The target was a NIPSNAP domain-containing protein, and the sequence used may represent just one domain of it. The binder was a nanobody (VHH) of 121 residues.

Target sequence: MITCHLRYVIDPYKLAEFEEYARLWIPIVNRMGGTHHGYFLPSEGANNIAIALFSFPSLAAYEDYRTRMASDPECQAAFELDKHNRSIVSYERSFMRPVLG

Starting nanobody: EVQLVESGGRLVRTGGSLRLSCAASGRTDDIFFLGWFRQAPGKEREVVAAIYWRDGKTWHADFVKGRFTISRDNAKNTVYLQMNSLKPEDTAVYYCAAWVRTSSGYYLAYWGQGTQVTVSS

In silico complex, binder last:
């Protein structure tokens, strides 16, 4: 199992738009062979950093997921939302070995 | 839950116009946005246009820009796709889909059954 850690720098004036983006992606990842552990938005502290965590059985499974995204209508709809909202300034993606409870 | 019924698909000639309708029923107040998608024979389903439910903001795919317009009747739960300057490559089954907020706060997609559009030379 491999966990994808996404660290987003978001526009603090567009937190609501980013939350909408997050709510689209959680069920998509779960439907497409992953396990989404959630999005974590600013609460106390920095007002512009969000984290997402999701896992796949392997990096090969993650690569297959990335390939299938390009042709999935729900992924396409989520990408179009992001193009219009521009809530994400930048992101960093890291792959980690999970230790879950 | 939300139910979506598309209508208006038919045979039209190149250069013609057609308006598709998508009637939404059920928990329509929970819709976040609704989109039109199409699937041509042997091709993957692709987004055509979408509309935000609450503020009415729209977007359109580049391949239909200037030809297709998504709109919503303010008094009804009906969304339209006005298709102008139709080309044979616009031949496809057209689907509407709505992303609906669940009680857990996540969005789930509900799909209509589709309506066939055929553009002849």
């Amino acid at each position: 199992m491999i966990t994808c850690h996404l660290r987003y720098v978001i526009d603090p004036y567009k937190l609501a738009e980013f939350e909408e983006y997050a709510r689209l992606w959680i069920p998509i990842v779960n439907r497409m062979g992953g396990t989404h552990h959630g999005y974590f938005l600013p609460s106390e502290g920095a007002n512009n950093i969000a984290i997402a965590l999701f896992s796949f059985p392997s990096l090969a499974a993650y690569e297959d997921y990335r390939t299938r995204m390009a042709s999935d209508p729900e992924c396409q709809a989520a990408f179009e939302l992001d193009k219009h909202n521009r809530s994400i300034v930048s992101y960093e993606r890291s792959f980690m070995r999970p230790v879950l409870g | 839950e939300v139910q979506l019924v598309e209508s208006g698909g038919r045979l039209v000639r190149t250069g013609g116009s057609l308006r598709l309708s998508c009637a939404a029923s059920g928990r329509t107040d929970d819709i976040f946005f609704l989109g039109w998608f199409r699937q041509a024979p042997g091709k993957e389903r692709e987004v055509v246009a979408a509309i935000y439910w609450r503020d009415g903001k729209t977007w359109h795919a580049d391949f239909v820009k200037g030809r297709f317009t998504i709109s919503r009747d303010n008094a009804k739960n009906t969304v339209y796709l006005q298709m102008n300057s139709l080309k044979p490559e616009d031949t496809a089954v057209y689907y509407c889909a709505a992303w609906v907020r669940t009680s857990s706060g996540y969005y789930l997609a509900y799909w209509g059954q589709g309506t066939q559009v055929t553009v002849s030379s």

The site lay on the target's helices, in stretches from Glu20 to Asn30 and from Ser71 to Asn85, where nonpolar side chains mixed with charged and polar ones. Residues are numbered sequentially along each chain, not by an antibody scheme. However plausible, all structures and binding effects here were computed predictions, not measurements. Each variant was made from and compared with the running best, initially the starting nanobody.

## Variant 1: Ala109Ile

Ala109, in the binder's CDR3, rested against the target's Glu74. Replacing it with isoleucine was predicted to be harmful. No reliable pose emerged, but a branched, nonpolar side chain may have fitted poorly beside the glutamate.

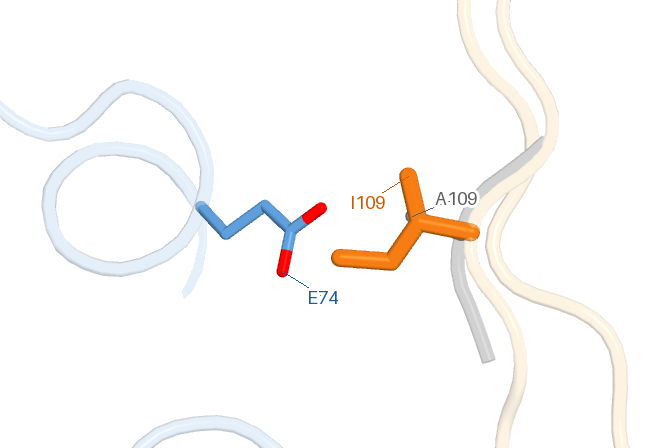
Ala109Ile laid onto the earlier pose near target Glu74, with the old side chain gray, the new one orange and the target blue. Each close-up shows one of several predicted models, with close polar atoms joined by dashes; the text goes by what most predictions agree on, which may be fewer bonds.

## Variant 2: Tyr107Gln and Ala109Tyr

In CDR3, Tyr107 lay across the target's Glu20, Arg23 and Leu24, while Ala109 met Glu74. Together, the replacements were predicted to be harmless, though without benefit, and were not kept. The binder took a different pose, in which Gln107 had no stable partner and Tyr109 touched and hydrogen-bonded to the target's Glu74. The gain may have offset the loss.

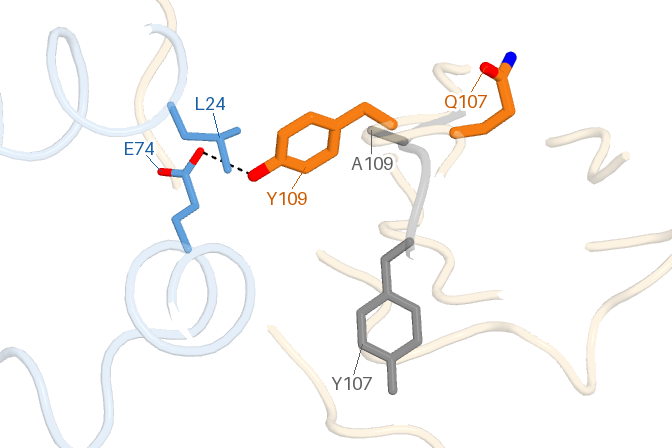
Tyr107Gln and Ala109Tyr near target Leu24 and Glu74, with the old binder laid onto the new pose.

## Variant 3: Tyr52Leu

Tyr52 of CDR2 contacted the target's Leu81 and formed a hydrogen bond with Asn85. Leucine here was predicted to be harmful. The binder could not be placed with confidence; one possible cause was that leucine has no side-chain group for hydrogen bonding.

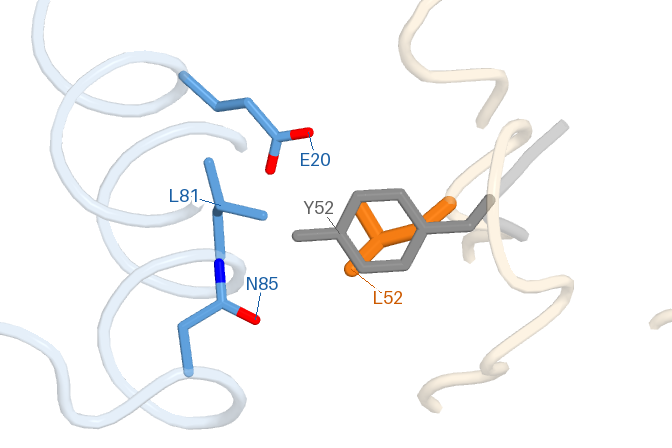
Tyr52Leu laid onto the earlier pose, with target Glu20, Leu81 and Asn85.

## Variant 4: Tyr107Leu

This replacement changed only the CDR3 tyrosine that covered the target's Glu20, Arg23 and Leu24. The predicted effect was harmful. No dependable pose resulted, and leucine perhaps could not span that partly charged patch as the broad, polar-tipped ring had.

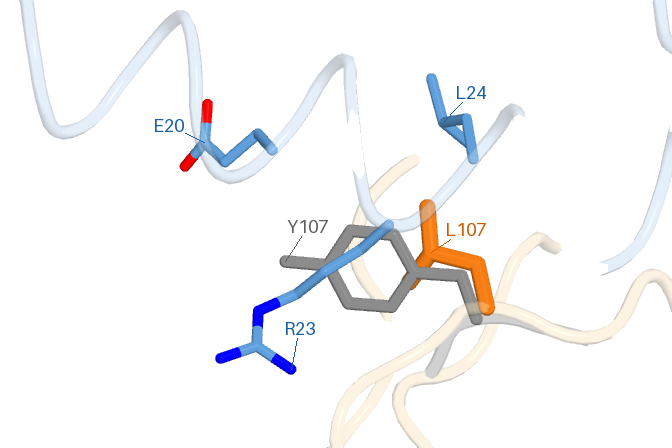
Tyr107Leu laid onto the earlier pose, with target Glu20, Arg23 and Leu24.

## Variant 5: Trp99Leu and Tyr106Gln

Two CDR3 aromatics were replaced: Trp99, which touched the target's Leu24, Glu74 and Ala77, and Tyr106, which touched its Ile26. The pair was predicted to be very harmful, leaving no convincing pose. Losing a large ring that bridged both stretches of the site was a plausible cause, although neither replacement was tested alone.

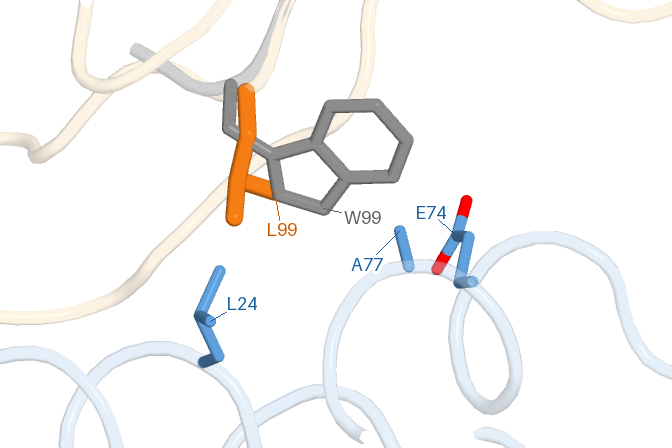
Trp99Leu laid onto the earlier pose, with target Leu24, Glu74 and Ala77.

## Variant 6: Gly105Trp

Gly105 in CDR3 made a backbone hydrogen bond to the target's Arg23. Tryptophan in its place was predicted to be harmful. The pose became uncertain, possibly because the bulky ring crowded the loop or restricted a backbone shape that glycine allowed.

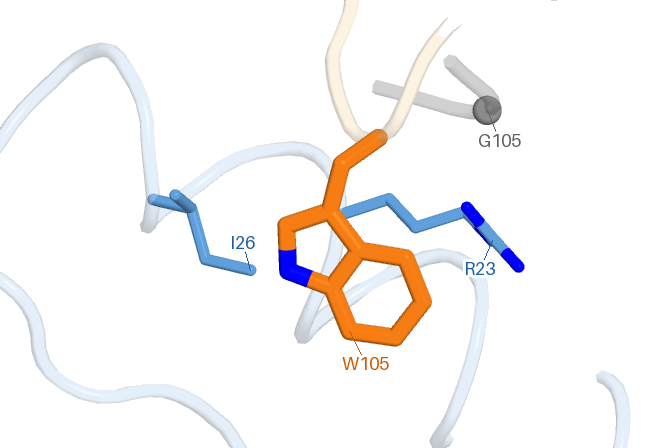
Gly105Trp, with target Arg23 and Ile26.

## Variant 7: Phe33Val and Trp99Thr

Phe33 of CDR1 and Trp99 of CDR3 both sat against the target's Leu24 and Ala77, and the tryptophan also reached Glu74. Shrinking both was predicted to be very harmful. No reliable pose was found, and the smaller side chains probably left that nonpolar patch poorly covered. Both variants lacking Trp99 had fared badly, which suggested a role for it without isolating one.

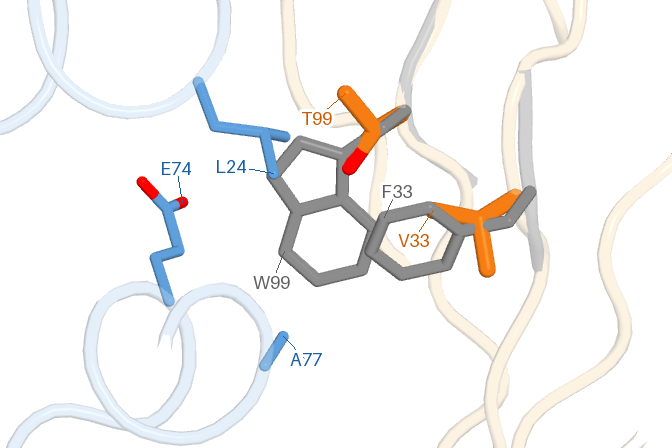
Trp99Thr and Phe33Val laid onto the earlier pose, with target Leu24, Glu74 and Ala77.

## Variant 8: Tyr106Asn

The binder's Tyr106, which leaned on the target's Ile26, became asparagine. This was predicted to be harmless, and the running best stayed as it was. Asn106 touched the target's Pro27, and framework Val47 gained a backbone hydrogen bond to the target's Gln76. In this pose, position 106 apparently did not need a ring.

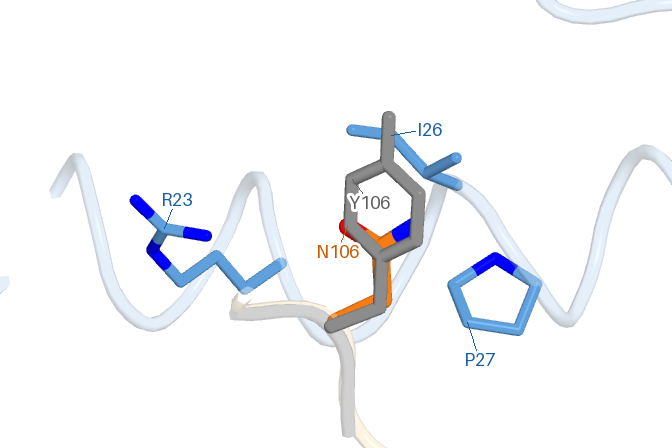
Tyr106Asn, with target Arg23, Ile26 and Pro27.

## Variant 9: Tyr52Phe

This replacement removed just the hydroxyl from the binder's Tyr52, the partner of the target's Leu81 and Asn85. It was predicted to be harmful, and no trustworthy pose remained. Since both phenylalanine and leucine fell short, the hydrogen-bonding hydroxyl probably mattered.

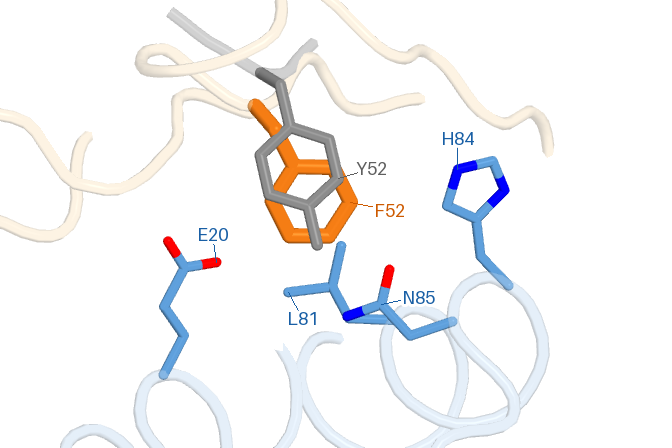
Tyr52Phe, with target Glu20, Leu81, His84 and Asn85.

## Variant 10: Thr58Ser

Thr58 in CDR2 only grazed the target's His84. Serine was predicted to be helpful, and this variant became the running best. Ser58 had no consistent target contact. Elsewhere, the binder's Val47 gained a backbone hydrogen bond to the target's Gln76, and its Phe32 lost contact with the target's Leu24. These contacts did not clearly explain the gain.

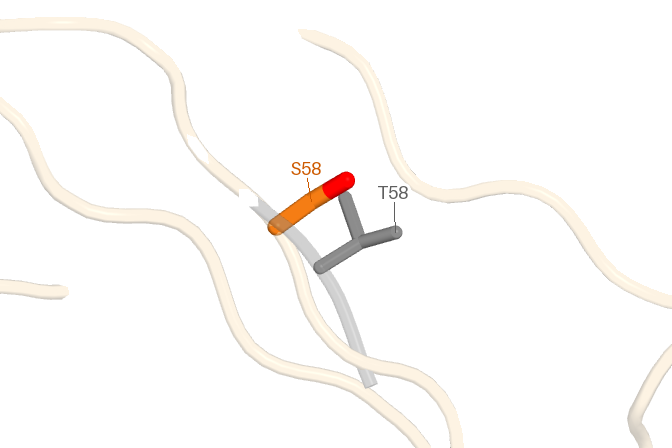
Thr58Ser, with no target residue close enough to be drawn.

## Variant 11: Tyr106Leu

In the running best, Tyr106 of CDR3 lay against the target's Pro27. A helpful effect was predicted for leucine, which was carried forward. Leu106 touched both Ile26 and Pro27 of the target, suggesting that a compact aliphatic side chain fitted this small nonpolar patch well.

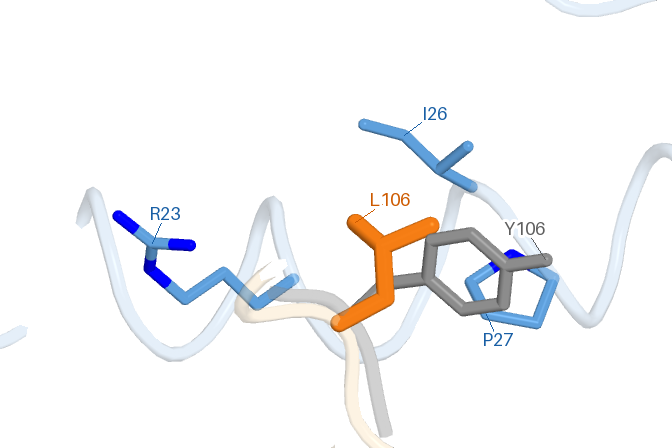
Tyr106Leu, with target Arg23, Ile26 and Pro27.

## Variant 12: Trp59Gln and Gly105Gln

Trp59 of CDR2 rested on the target's His84, and Gly105 of CDR3 bonded through its backbone to the target's Arg23. Glutamine at both positions was predicted to be very harmful.

Both contacts nevertheless survived. The binder's Phe37 lost the target's Ala77, while its Phe32 and Tyr52 gained contacts with the target's Leu81 and His84, respectively, and its Arg54 formed a salt bridge with the target's Glu20. The contacts did not explain so large a drop. Lost aromatic surface or lost glycine flexibility could have contributed.

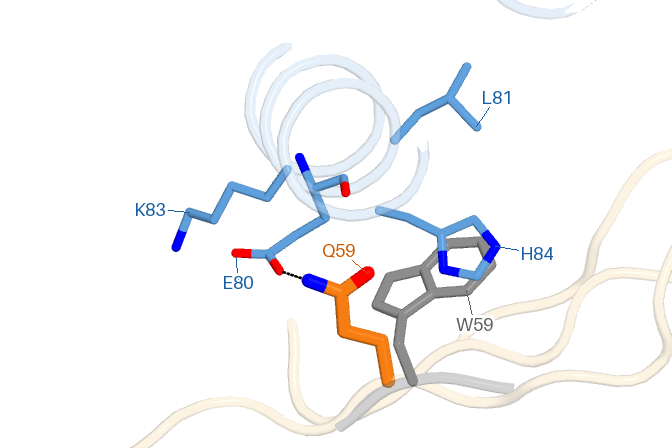
Trp59Gln, with target Glu80, Leu81, Lys83 and His84.

## Variant 13: Ser104Glu

Ser104 in CDR3 made only glancing contact with the target's Arg23. Glutamate was predicted to be harmless but offered no advantage, so it was not kept. Glu104 likewise just brushed the arginine, forming no salt bridge despite the opposite charges.

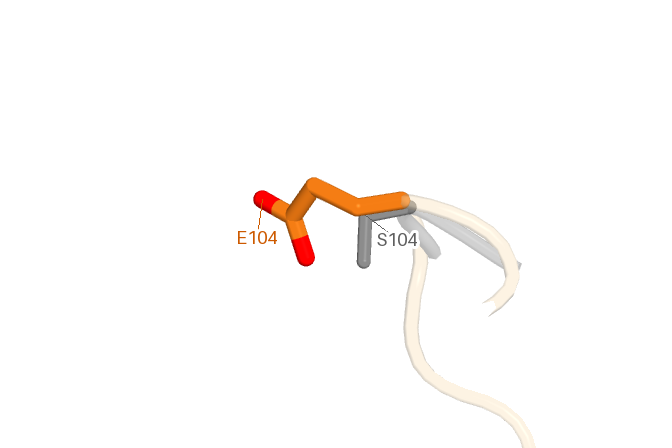
Ser104Glu, with no target residue near enough to be drawn.

## Variant 14: Phe33Met

At this stage, Phe33 of CDR1 touched the target's Leu24. Methionine was predicted to be helpful and entered the running best. Met33 kept that contact, while the binder's Phe32 reached the target's Leu81 and its Tyr52 gained a hydrogen bond to the target's Glu20. The flexible side chain may have let its neighbors settle more favorably.

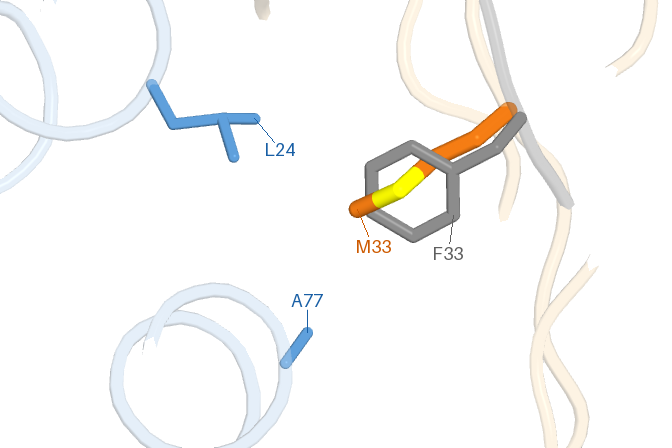
Phe33Met, with target Leu24 and Ala77.

## Variant 15: Ser104Glu

The binder's Ser104, still at the fringe of the target's Arg23, was again changed to glutamate, now alongside Met33. The replacement was predicted to be helpful and was retained. Glu104 itself still hardly met the arginine, but framework Asp62 gained a salt bridge with the target's Lys83. The benefit may have been indirect, and it appeared to depend on the residue at binder position 33.

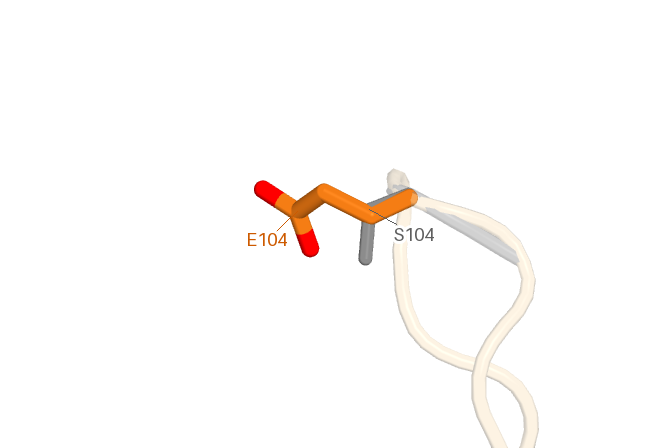
Ser104Glu in close-up, with no target residue within drawing range.

## Variant 16: Leu106Tyr and Tyr107Arg

In CDR3, Leu106 touched the target's Ile26 and Pro27. Its neighbor Tyr107 covered the target's Glu20, Arg23 and Leu24, with a backbone-to-backbone hydrogen bond to Arg23. The combination was predicted to be helpful, and both replacements were carried forward.

The pose shifted, with Tyr106 taking over those contacts of the former Tyr107 and Arg107 lying against the target's Pro27. The binder's Glu104 gained a hydrogen bond to the target's Asn30, and its Val47 met the target's Ala77. In exchange, the binder's Phe32 and Tyr52 left the target's Leu81, its Met33 left the target's Leu24, and its Asp62 approached the target's like-charged Glu80. The loop seemed to have slid by one residue while keeping a tyrosine on the same patch, and neither replacement could be credited alone.

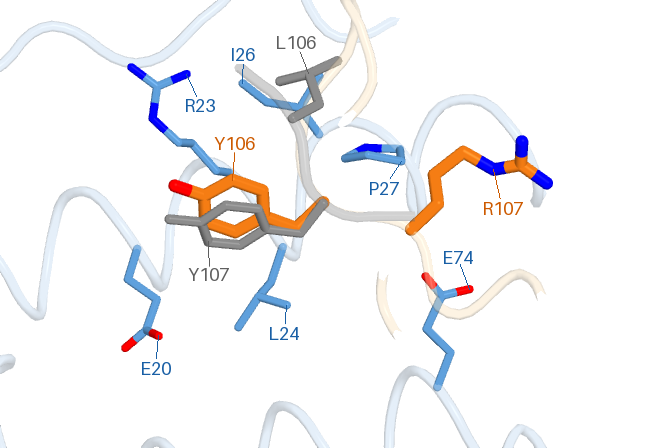
Leu106Tyr and Tyr107Arg, with target Glu20, Arg23, Leu24, Ile26, Pro27 and Glu74.

## Variant 17: Ser58Phe

Ser58 of CDR2 had no lasting contact with the target. Phenylalanine was predicted to be harmless, leaving the running best unchanged. Its ring only skimmed the target's His84, probably burying too little surface to matter.

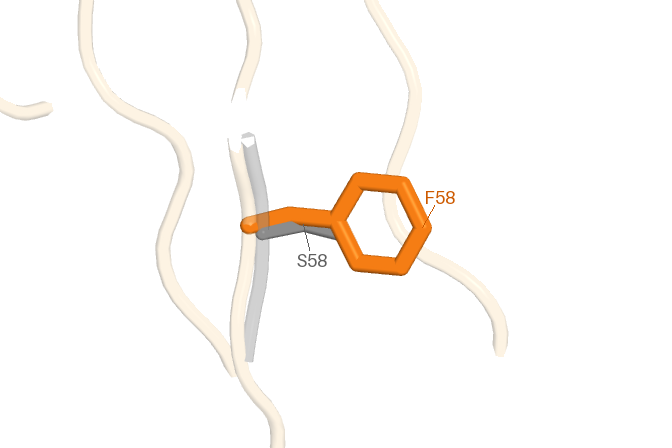
Ser58Phe, with no target residue close enough to be drawn.

## Variant 18: Ser58Arg

The same binder serine, without a steady target partner, became arginine. The prediction was again of a harmless change with no gain, and serine stayed. Arg58 found no stable partner either, so its charge presumably remained in solvent.

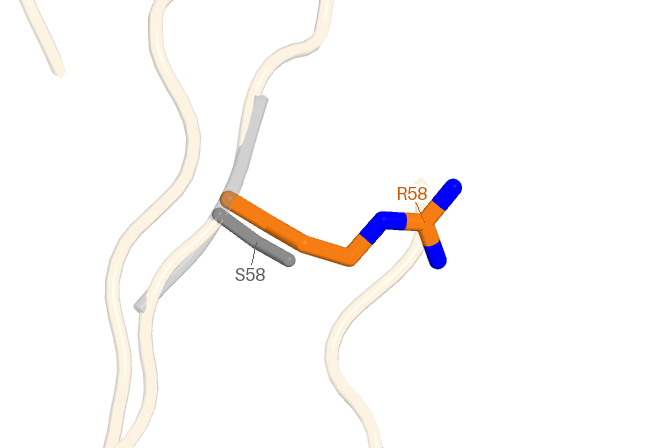
Ser58Arg, with no target residue near enough to be shown.

## Variant 19: Tyr106Asp

The binder's Tyr106 now covered the target's Glu20, Arg23 and Leu24 and shared a backbone hydrogen bond with Arg23. Aspartate was predicted to be harmful and was not kept. Asp106 preserved the Arg23 contacts but lost Leu24 and placed a negative charge near Glu20. The binder's Tyr52 also lost its hydrogen bond to that glutamate, although its Asp62 no longer sat near the target's Glu80. Repulsion and reduced packing at position 106 were the likely costs.

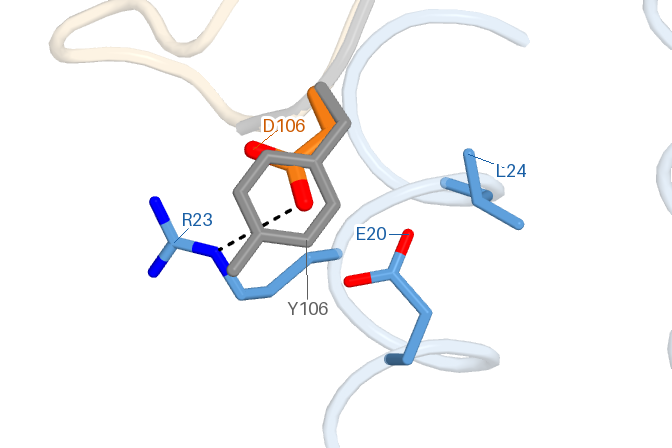
Tyr106Asp, with target Glu20, Arg23 and Leu24.

## The overall best design

Variant 16 was the overall best, ranking far above the start with a confidently predicted interface. It carried Phe33Met, Thr58Ser, Ser104Glu and Tyr107Arg, with position 106 back at tyrosine.

Final nanobody: EVQLVESGGRLVRTGGSLRLSCAASGRTDDIFMLGWFRQAPGKEREVVAAIYWRDGKSWHADFVKGRFTISRDNAKNTVYLQMNSLKPEDTAVYYCAAWVRTSEGYRLAYWGQGTQVTVSS

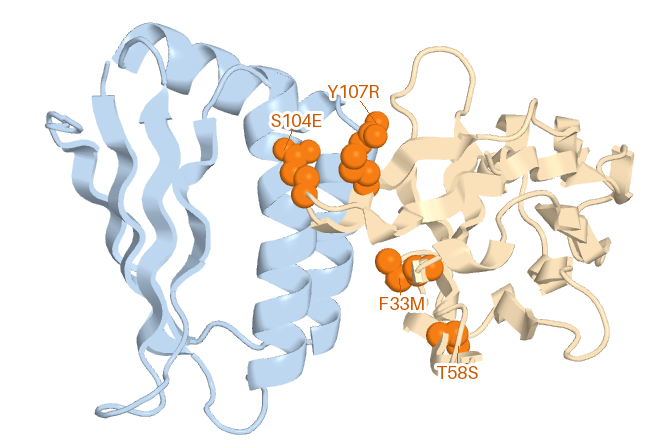
The whole final complex, with the target pale blue, the binder pale orange and side chains that differ from the start as orange spheres.

## What this target wanted from a binder

The predictions favored a CDR3 tyrosine over the target's Glu20, Arg23 and Leu24, supplied from position 107 or, after the shift, 106. In the final pose, the binder's Arg107 and Glu104 lay against the target's Pro27, with the glutamate also hydrogen-bonding to Asn30. Binder position 52 favored tyrosine, which finally bonded to the target's Glu20. Methionine was preferred to phenylalanine at 33, while 58 accepted serine, phenylalanine or arginine about equally.

Large aromatics appeared worth keeping at binder positions 99, over the target's Ala77, and 59, over its Glu80, Leu81 and His84, though that evidence came only from paired replacements. Framework Phe37, Arg45, Val47 and Trp111 covered the target's Pro73 and Ala77 between them but were never varied.

The predictions argued against removing the hydroxyl at binder position 52, placing tryptophan at 105 or isoleucine at 109, and exchanging the tyrosine on the target's Glu20 patch for leucine or aspartate.